# Designing a minibinder for a PaaI-like thioesterase

The surface our binder covers has two parts: the edge of a β-sheet, and beside it a stretch of helix with neighbouring loops. It belongs to an acyl-coenzyme A thioesterase PaaI-like protein from Flavobacteriaceae.

Here is the target: MNSNTQNTHLLASKKLIGSVISIGKDCATVKLTITNDMIVDTYNLSHGSFVFGLADYAAMVAVNKPTVVLGKATTKFLKPVVLNDEVTAVATLSDNSNGKKVIVTVDVKNQKNELVFEGEFVCFILEKHILED

And here is our 80-residue starting minibinder: DDDDDDDIVLEISVEFPRYGLAGTFVAVRDGDRYYLYFVLPDGTAHLLGVLPAKMRAKLHSRFMMFRDFFEELLRRAAAQ

Structure prediction before any mutation:
């Protein structure tokens, strides 16, 4: 009922970055399963870029503008993430946004409902795509 | 067009509370390149690498490699 159409990051890999579960007015939920091509050692530790990438993607989708870009992030990696973990990012827009600058809070939890990552993403909505002349 | 000396285009602060480690990954754009730094709490900056500006989407991935590197070093030090 309150799902919106995704208007940004449409070519993002569902396998490597995440699958959008829901898009609300000022929020988004995105899920990622940690697979073999994300592992960095024999302990099956996931590369940290995948949890960060999931959280960033959730933040961009929560803003949901075609020209959104990340400017700053403050992140805490609270627990390691390993092979076969299912991690879910919940991104929520902060009320400190001013139209062009949007602050998004993201919490990531694993399948045991444990908080593994939290971050604050300062996003900017550009007048045109960052690669446009 | 090159007169903005501190063109910081991406800044990612990371904390590893378990190890008491913190730092900031900073990408500075100069022309058609991003210069990637890791800045320690005492202000010391370490150049990690350079990326072409067209590869901006890969900045986050590159920075997270260095987070995992620091975590691995701490794990090895604790094992000794």
């Amino acid at each position: 009922m309150n799902s919106n159409t995704q208007n940004t990051h449409l070519l993002a890999s569902k396998k490597l970055i995440g699958s959008v579960i829901s898009i609300g007015k000022d929020c988004a939920t995105v899920k990622l399963t940690i697979t073999n091509d994300m592992i960095v050692d024999t302990y099956n530790l996931s590369h940290g870029s995948f949890v960060f990438g999931l959280a960033d993607y959730a933040a961009m989708v929560a803003v949901n503008k075609p020209t959104v870009v990340l400017g700053k992030a403050t992140t805490k990696f609270l627990k390691p993430v390993v092979l076969n973990d299912e991690v879910t990012a919940v991104a929520t827009l902060s009320d400190n946004s001013n139209g062009k600058k949007v602050i998004v809070t993201v919490d990531v939890k694993n399948q045991k409902n444990e908080l593994v990552f939290e971050g604050e993403f300062v996003c900017f909505i550009l007048e045109k795509h960052i690669l446009e002349d | 067009d090159d007169d903005d000396d501190d063109d910081i285009v991406l800044e990612i602060s990371v904390e590893f509370p378990r190890y008491g480690l913190a730092g900031t990954f900073v990408a500075v754009r100069d022309g058609d390149r991003y210069y990637l730094y890791f800045v320690l709490p005492d202000g010391t900056a370490h150049l990690l690498g350079v990326l072409p500006a067209k590869m901006r989407a890969k900045l986050h991935s590159r920075f997270m490699m260095f987070r995992d590197f620091f975590e691995e070093l701490l794990r090895r030090a604790a094992a000794q």

Every structure and every effect on binding that follows is a computer prediction, with no measurement behind it.

At the start, the binder's first strand pairs with the target strand running from Leu70 to Phe77. The binder's helix lies across the target's His47, Ser49 and Phe52. All substitutions are in the binder, and we compare each variant with the baseline, the best design so far.

## Val14Leu and Arg67Tyr

Predicted affinity rises, and this variant becomes the baseline. On the strand, Leu14 keeps valine's contact with the target's Phe77. On the helix, Arg67 rests on that same ring, whereas Tyr67 also reaches the target's His47 and Gly48. The broader coverage may help, though we cannot separate the two substitutions.

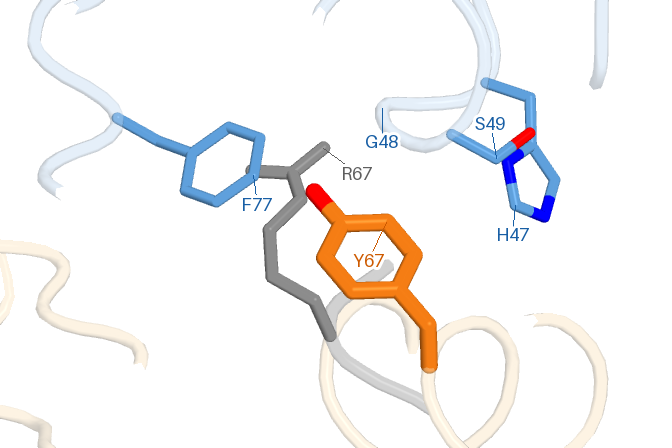
Arg67Tyr beside the target's His47, Gly48, Ser49 and Phe77, with the old side chain gray, the new one orange and target residues blue. Throughout, dashed lines are the polar contacts of just the one model drawn; the text counts only contacts that most of the models share.

## Ser13Pro, Arg18Ala and Met64Trp

This variant ranks far worse, with no reliable bound structure, so we keep the baseline. Ser13 makes backbone hydrogen bonds with the target's Ala73 and Thr75, and proline lacks the amide hydrogen that such pairing needs. Tryptophan might also crowd the target's Ser49, where Met64 sits. Arg18 has little contact to lose.

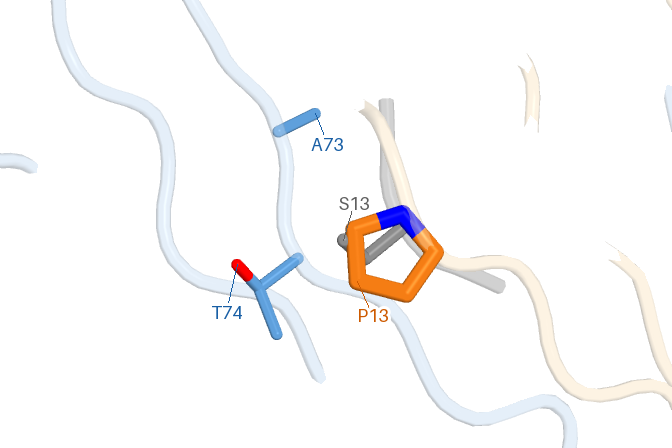
Ser13Pro beside the target's Ala73 and Thr74.

## Leu10Phe, Ser13Thr and Glu15Arg

Predicted affinity falls sharply, and we discard the variant. All three substitutions lie on the pairing strand: Leu10 touches the target's Leu70, Ser13 its Thr74, and Glu15 its Lys76. Arginine could repel that lysine, but without a dependable model of the complex, this is conjecture.

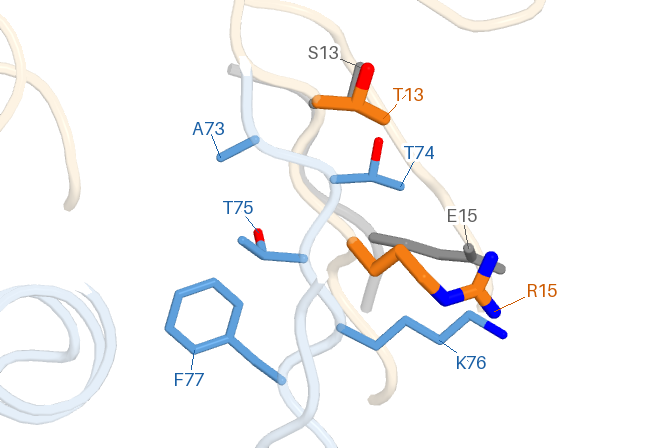
Ser13Thr and Glu15Arg, laid onto the baseline's pose, along the target's Ala73 to Phe77.

## Glu71Trp

The substitution is predicted to be tolerated, with no clear gain, so the baseline stays. Glu71, on the helix, only grazes the target's Leu45 to Gly48, and tryptophan just brushes Leu45. A large ring apparently finds little to hold here.

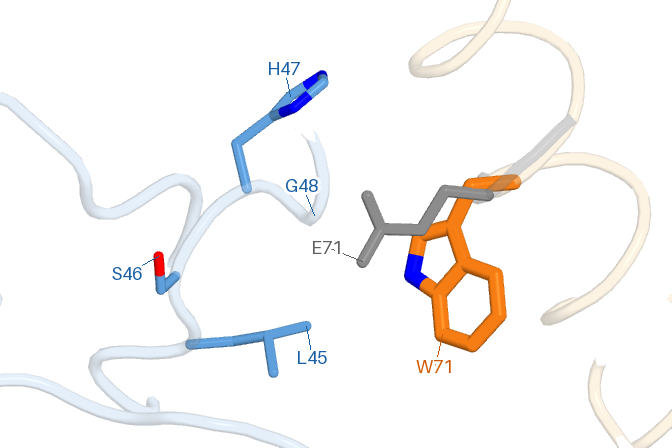
Glu71Trp near the target's Leu45, Ser46, His47 and Gly48.

## Ser13Pro and Tyr67Phe

This pair is predicted to be severely damaging, and we drop it. No convincing complex emerges. Phenylalanine keeps the ring that Tyr67 lays against the target's His47, Gly48 and Phe77, so proline's disruption of strand pairing is the likelier cause, although neither is tested alone.

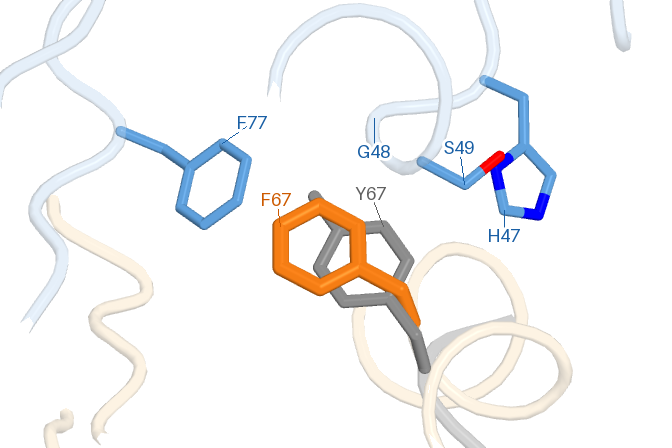
Tyr67Phe, laid onto the baseline's pose, beside the target's His47, Gly48, Ser49 and Phe77.

## Glu11Asp, Asp68Ile and Arg75Met

The variant ranks worse and is set aside. Asp11 preserves the backbone bonds to the target's Gly71 and Ala73, and position 75 is peripheral with either residue. Ile68 gives up aspartate's packing on the target's His47, keeping a hydrogen bond through the backbone. Tyr67 loses that histidine too, so a poorer fit there may contribute.

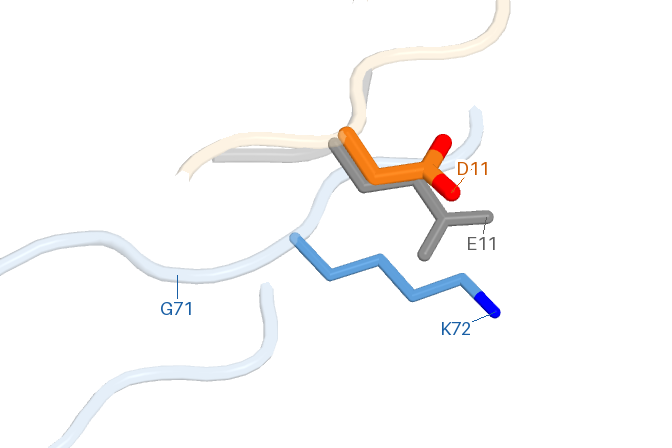
Glu11Asp opposite the target's Gly71 and Lys72.

## Arg56Gly, Met64Ile and Asp68Glu

Predicted affinity hardly moves, and the baseline stands. Gly56 loses arginine's contact with the target's Ile130, Ile64 still meets its Ser49, and Glu68 no longer hydrogen-bonds to its His47. Neither lost contact seems essential in this combination.

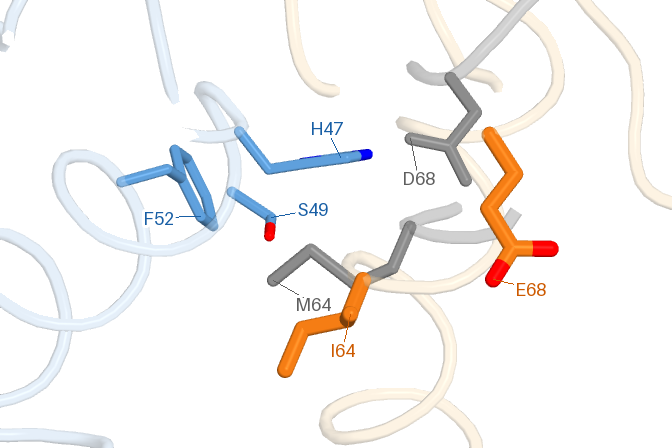
Met64Ile and Asp68Glu near the target's His47, Ser49 and Phe52.

## Glu11Gln, Tyr67Thr and Asp68His

These rank about level with the baseline, which we retain. Gln11 keeps the strand pairing and the contact with the target's Lys72, suggesting that a negative charge is optional here. The small Thr67 gives up tyrosine's packing, while His68 stays against the target's His47. Binder Ala57 gains the target's Leu131, perhaps offsetting the loss.

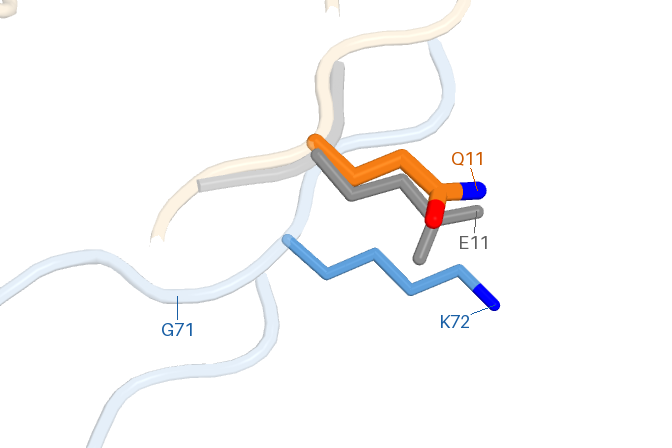
Glu11Gln opposite the target's Gly71 and Lys72.

## Arg18Pro, Val39Ile and His60Val

Together these are predicted to be advantageous, and we carry all three forward. Arg18, in the loop after the strand, barely reaches the target's Pro80, whereas Pro18 settles on its Leu78. On the helix, Val60 turns a glancing contact with the target's Leu70 into nonpolar packing, and Ala57 picks up Leu131. Position 39 stays off the interface, so the gain plausibly comes from these hydrophobic contacts.

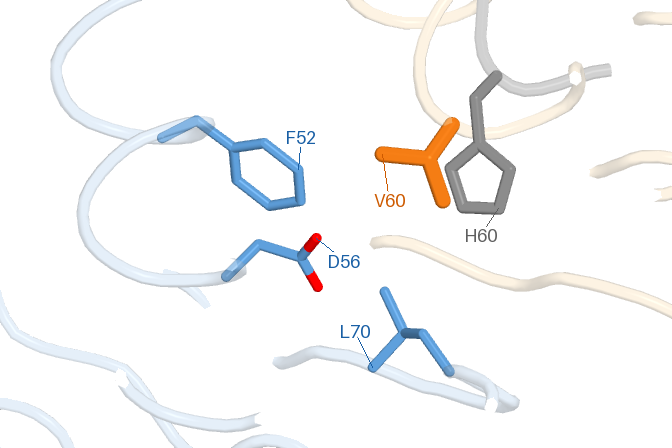
His60Val among the target's Phe52, Asp56 and Leu70.

## Leu10Phe, Tyr67Phe and Ala78Arg

Here predicted affinity falls steeply, leaving no trustworthy pose and the baseline unchanged. Leu10 fits against the target's Leu70 and Gly71, where a rigid ring may be too bulky. Tyr67 loses its hydroxyl, and Ala78 has no steady contact. Both phenylalanines have appeared in poorly ranked variants before, so either could matter.

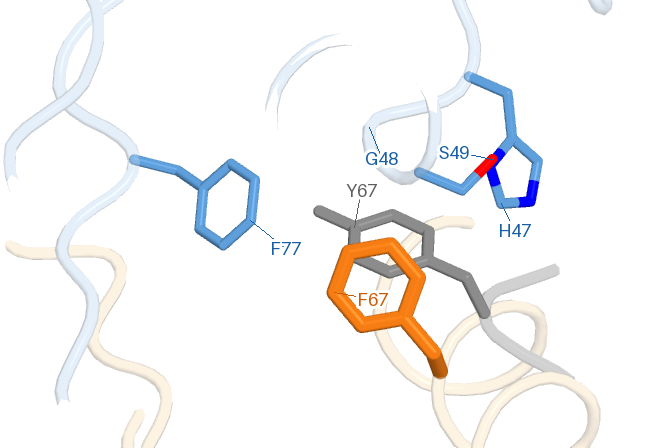
Tyr67Phe beside the target's His47, Gly48, Ser49 and Phe77.

## Leu10Asn, Ile12Ser and Pro17Ser

This variant ranks far below the baseline and is dropped, as it cannot be placed reliably on the target. Leu10 covers the target's Leu70, Ile12 its Phe52 and Ala73, and Pro17 its Leu78. Small polar replacements probably remove too much hydrophobic packing at once.

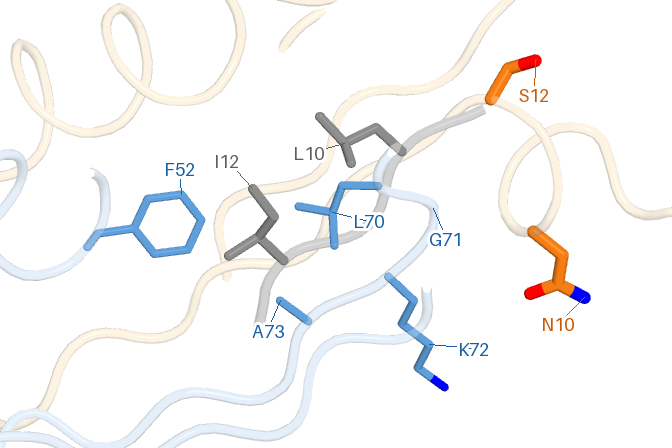
Ile12Ser and Leu10Asn, laid onto the baseline's pose, near the target's Phe52 and Leu70 to Ala73.

## Phe16Tyr, Pro17Val and Phe69Asp

Predicted affinity rises, giving us a new baseline. Tyr16 stays on the target's Phe77, and position 69 makes no steady contact before or after. Val17 keeps proline's contact with the target's Leu78, adds Lys76, and forms a backbone hydrogen bond with Phe77. Valine has the amide hydrogen that proline lacks, and the extended pairing may outweigh the packing lost at binder Leu14 and Asp68.

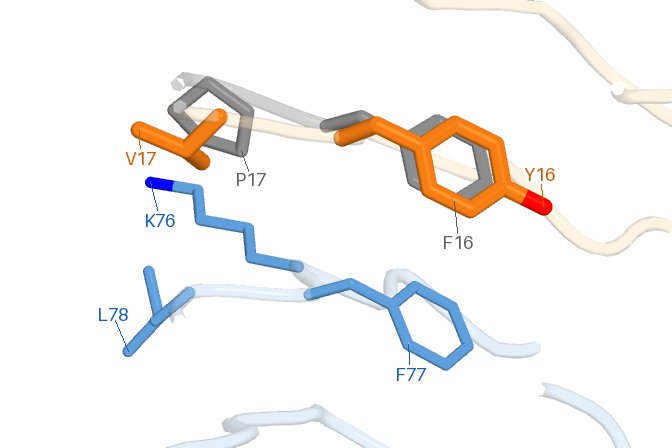
Pro17Val and Phe16Tyr beside the target's Lys76, Phe77 and Leu78.

## Leu10Ser, Ser13Thr and Glu15Asp

The prediction is that these are strongly damaging, and we keep none. No credible bound structure remains. Serine would cover less of the target's Leu70, threonine adds a branch amid the strand pairing, and aspartate shortens the side chain lying along the target's Lys76. We cannot apportion the loss.

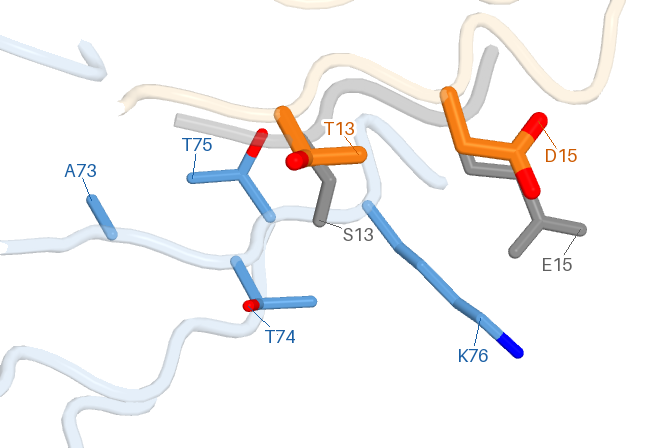
Ser13Thr and Glu15Asp opposite the target's Ala73 to Lys76.

## Tyr67Met

This variant ranks better and becomes the baseline, and the credit goes to a single substitution. Tyrosine touches the target's His47, Gly48, Ser49, Phe52 and Phe77. Methionine keeps only Gly48, Ser49 and Phe77, while binder Leu14 regains Phe77. A flexible, nonpolar chain may simply fit better, even though it touches less.

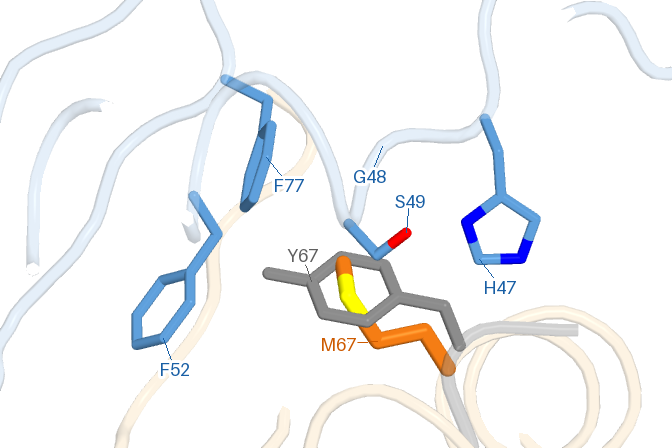
Tyr67Met among the target's His47, Gly48, Ser49, Phe52 and Phe77.

## Leu14Val, Met64Arg and Asp68Ala

Predicted affinity falls a long way, so the baseline holds. Val14 still touches the target's Phe77. Arg64 hydrogen-bonds to the backbone of the target's Ser49, but brings a charge against Phe52, where methionine was packing. Ala68 loses the hydrogen bond to the target's His47. Nearby, binder Phe63 slips off Phe52, and Met67 off Gly48 and Phe77, suggesting a disturbed hydrophobic cluster.

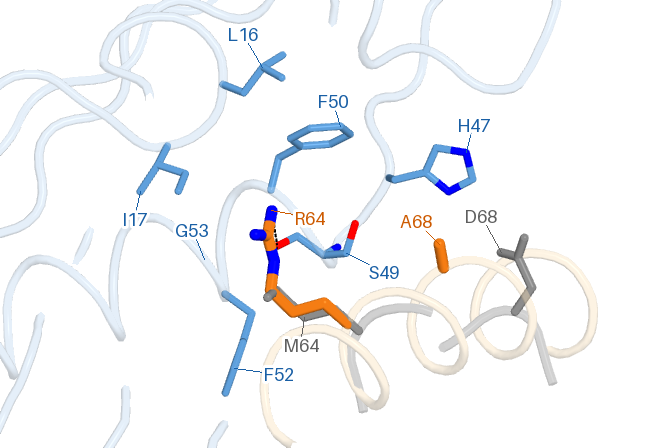
Met64Arg and Asp68Ala near the target's His47, Ser49, Phe52 and Gly53.

## Leu14Asn, Tyr16Ile and Phe63Arg

The variant ranks much worse, yields no reliable complex, and is discarded. Leu14 and Tyr16 both rest on the target's Phe77, and Phe63 on its Phe52. Removing two rings and introducing polar and charged groups probably leaves these aromatic residues poorly covered.

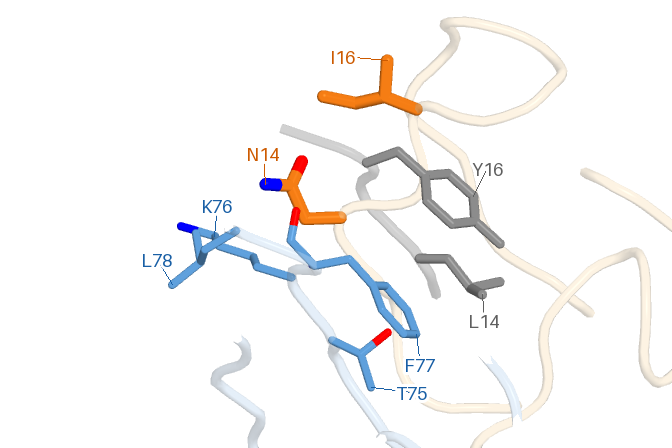
Leu14Asn and Tyr16Ile, laid onto the baseline's pose, along the target's Thr75 to Leu78.

## Met64Arg and Asp68Ala

With Leu14 retained, this pair is still predicted to be damaging, and the baseline stays. Arg64 again bonds to the backbone of the target's Ser49, and Ala68 again loses the bond to its His47. Charge beside the target's Phe52 may be costly. The drop is smaller than with Leu14Val included, which favors leucine over valine in this setting.

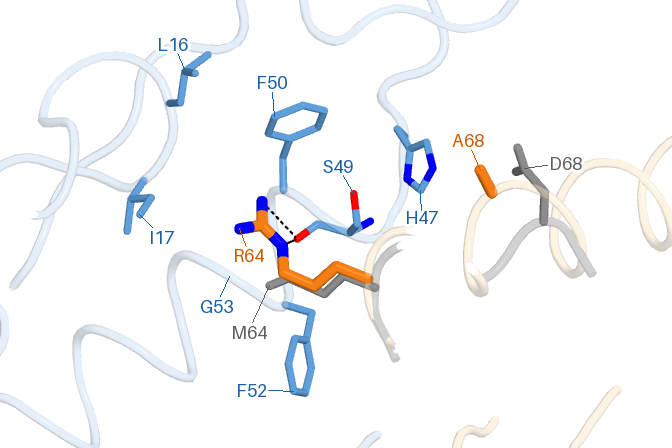
Met64Arg and Asp68Ala beside the target's His47, Ser49, Phe52 and Gly53.

## What this target wants from a binder

The best design is the Tyr67Met variant, which ranks far better than the start and has a confidently predicted interface. Relative to the start, it carries Val14Leu, Phe16Tyr, Pro17Val, Arg18Pro, Val39Ile, His60Val, Arg67Met and Phe69Asp.

Its sequence is: DDDDDDDIVLEISLEYVPYGLAGTFVAVRDGDRYYLYFILPDGTAHLLGVLPAKMRAKLVSRFMMFMDDFEELLRRAAAQ

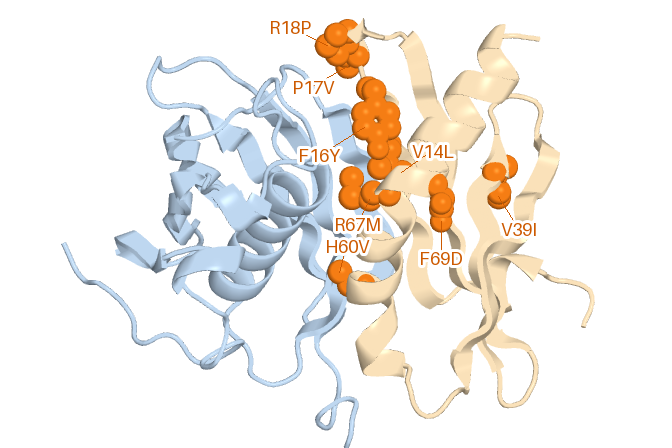
The final complex, with the target pale blue, the binder pale orange and side chains that differ from the start as orange spheres.

The predictions favor, first, an unbroken strand, with binder positions 11, 13, 15 and 17 bonding to the target's backbone from Gly71 to Phe77. Position 11 accepts glutamine, while serine at 13 and glutamate at 15 are the safest choices seen.

Second, they favor largely nonpolar cover. Binder Leu10 and Val60 meet the target's Leu70; Ile12, Phe63 and Met64 meet its Phe52; Leu14, Tyr16 and flexible Met67 meet its Phe77; and Val17 and Pro18 meet its Leu78. At the rim, a polar residue at binder position 68 suits the target's His47.

They argue against proline at 13, replacing Leu10, polar or charged residues in the hydrophobic cluster, and arginine at 64 combined with alanine at 68. Most of these warnings come from combined substitutions, so they apply more firmly to regions than to single residues.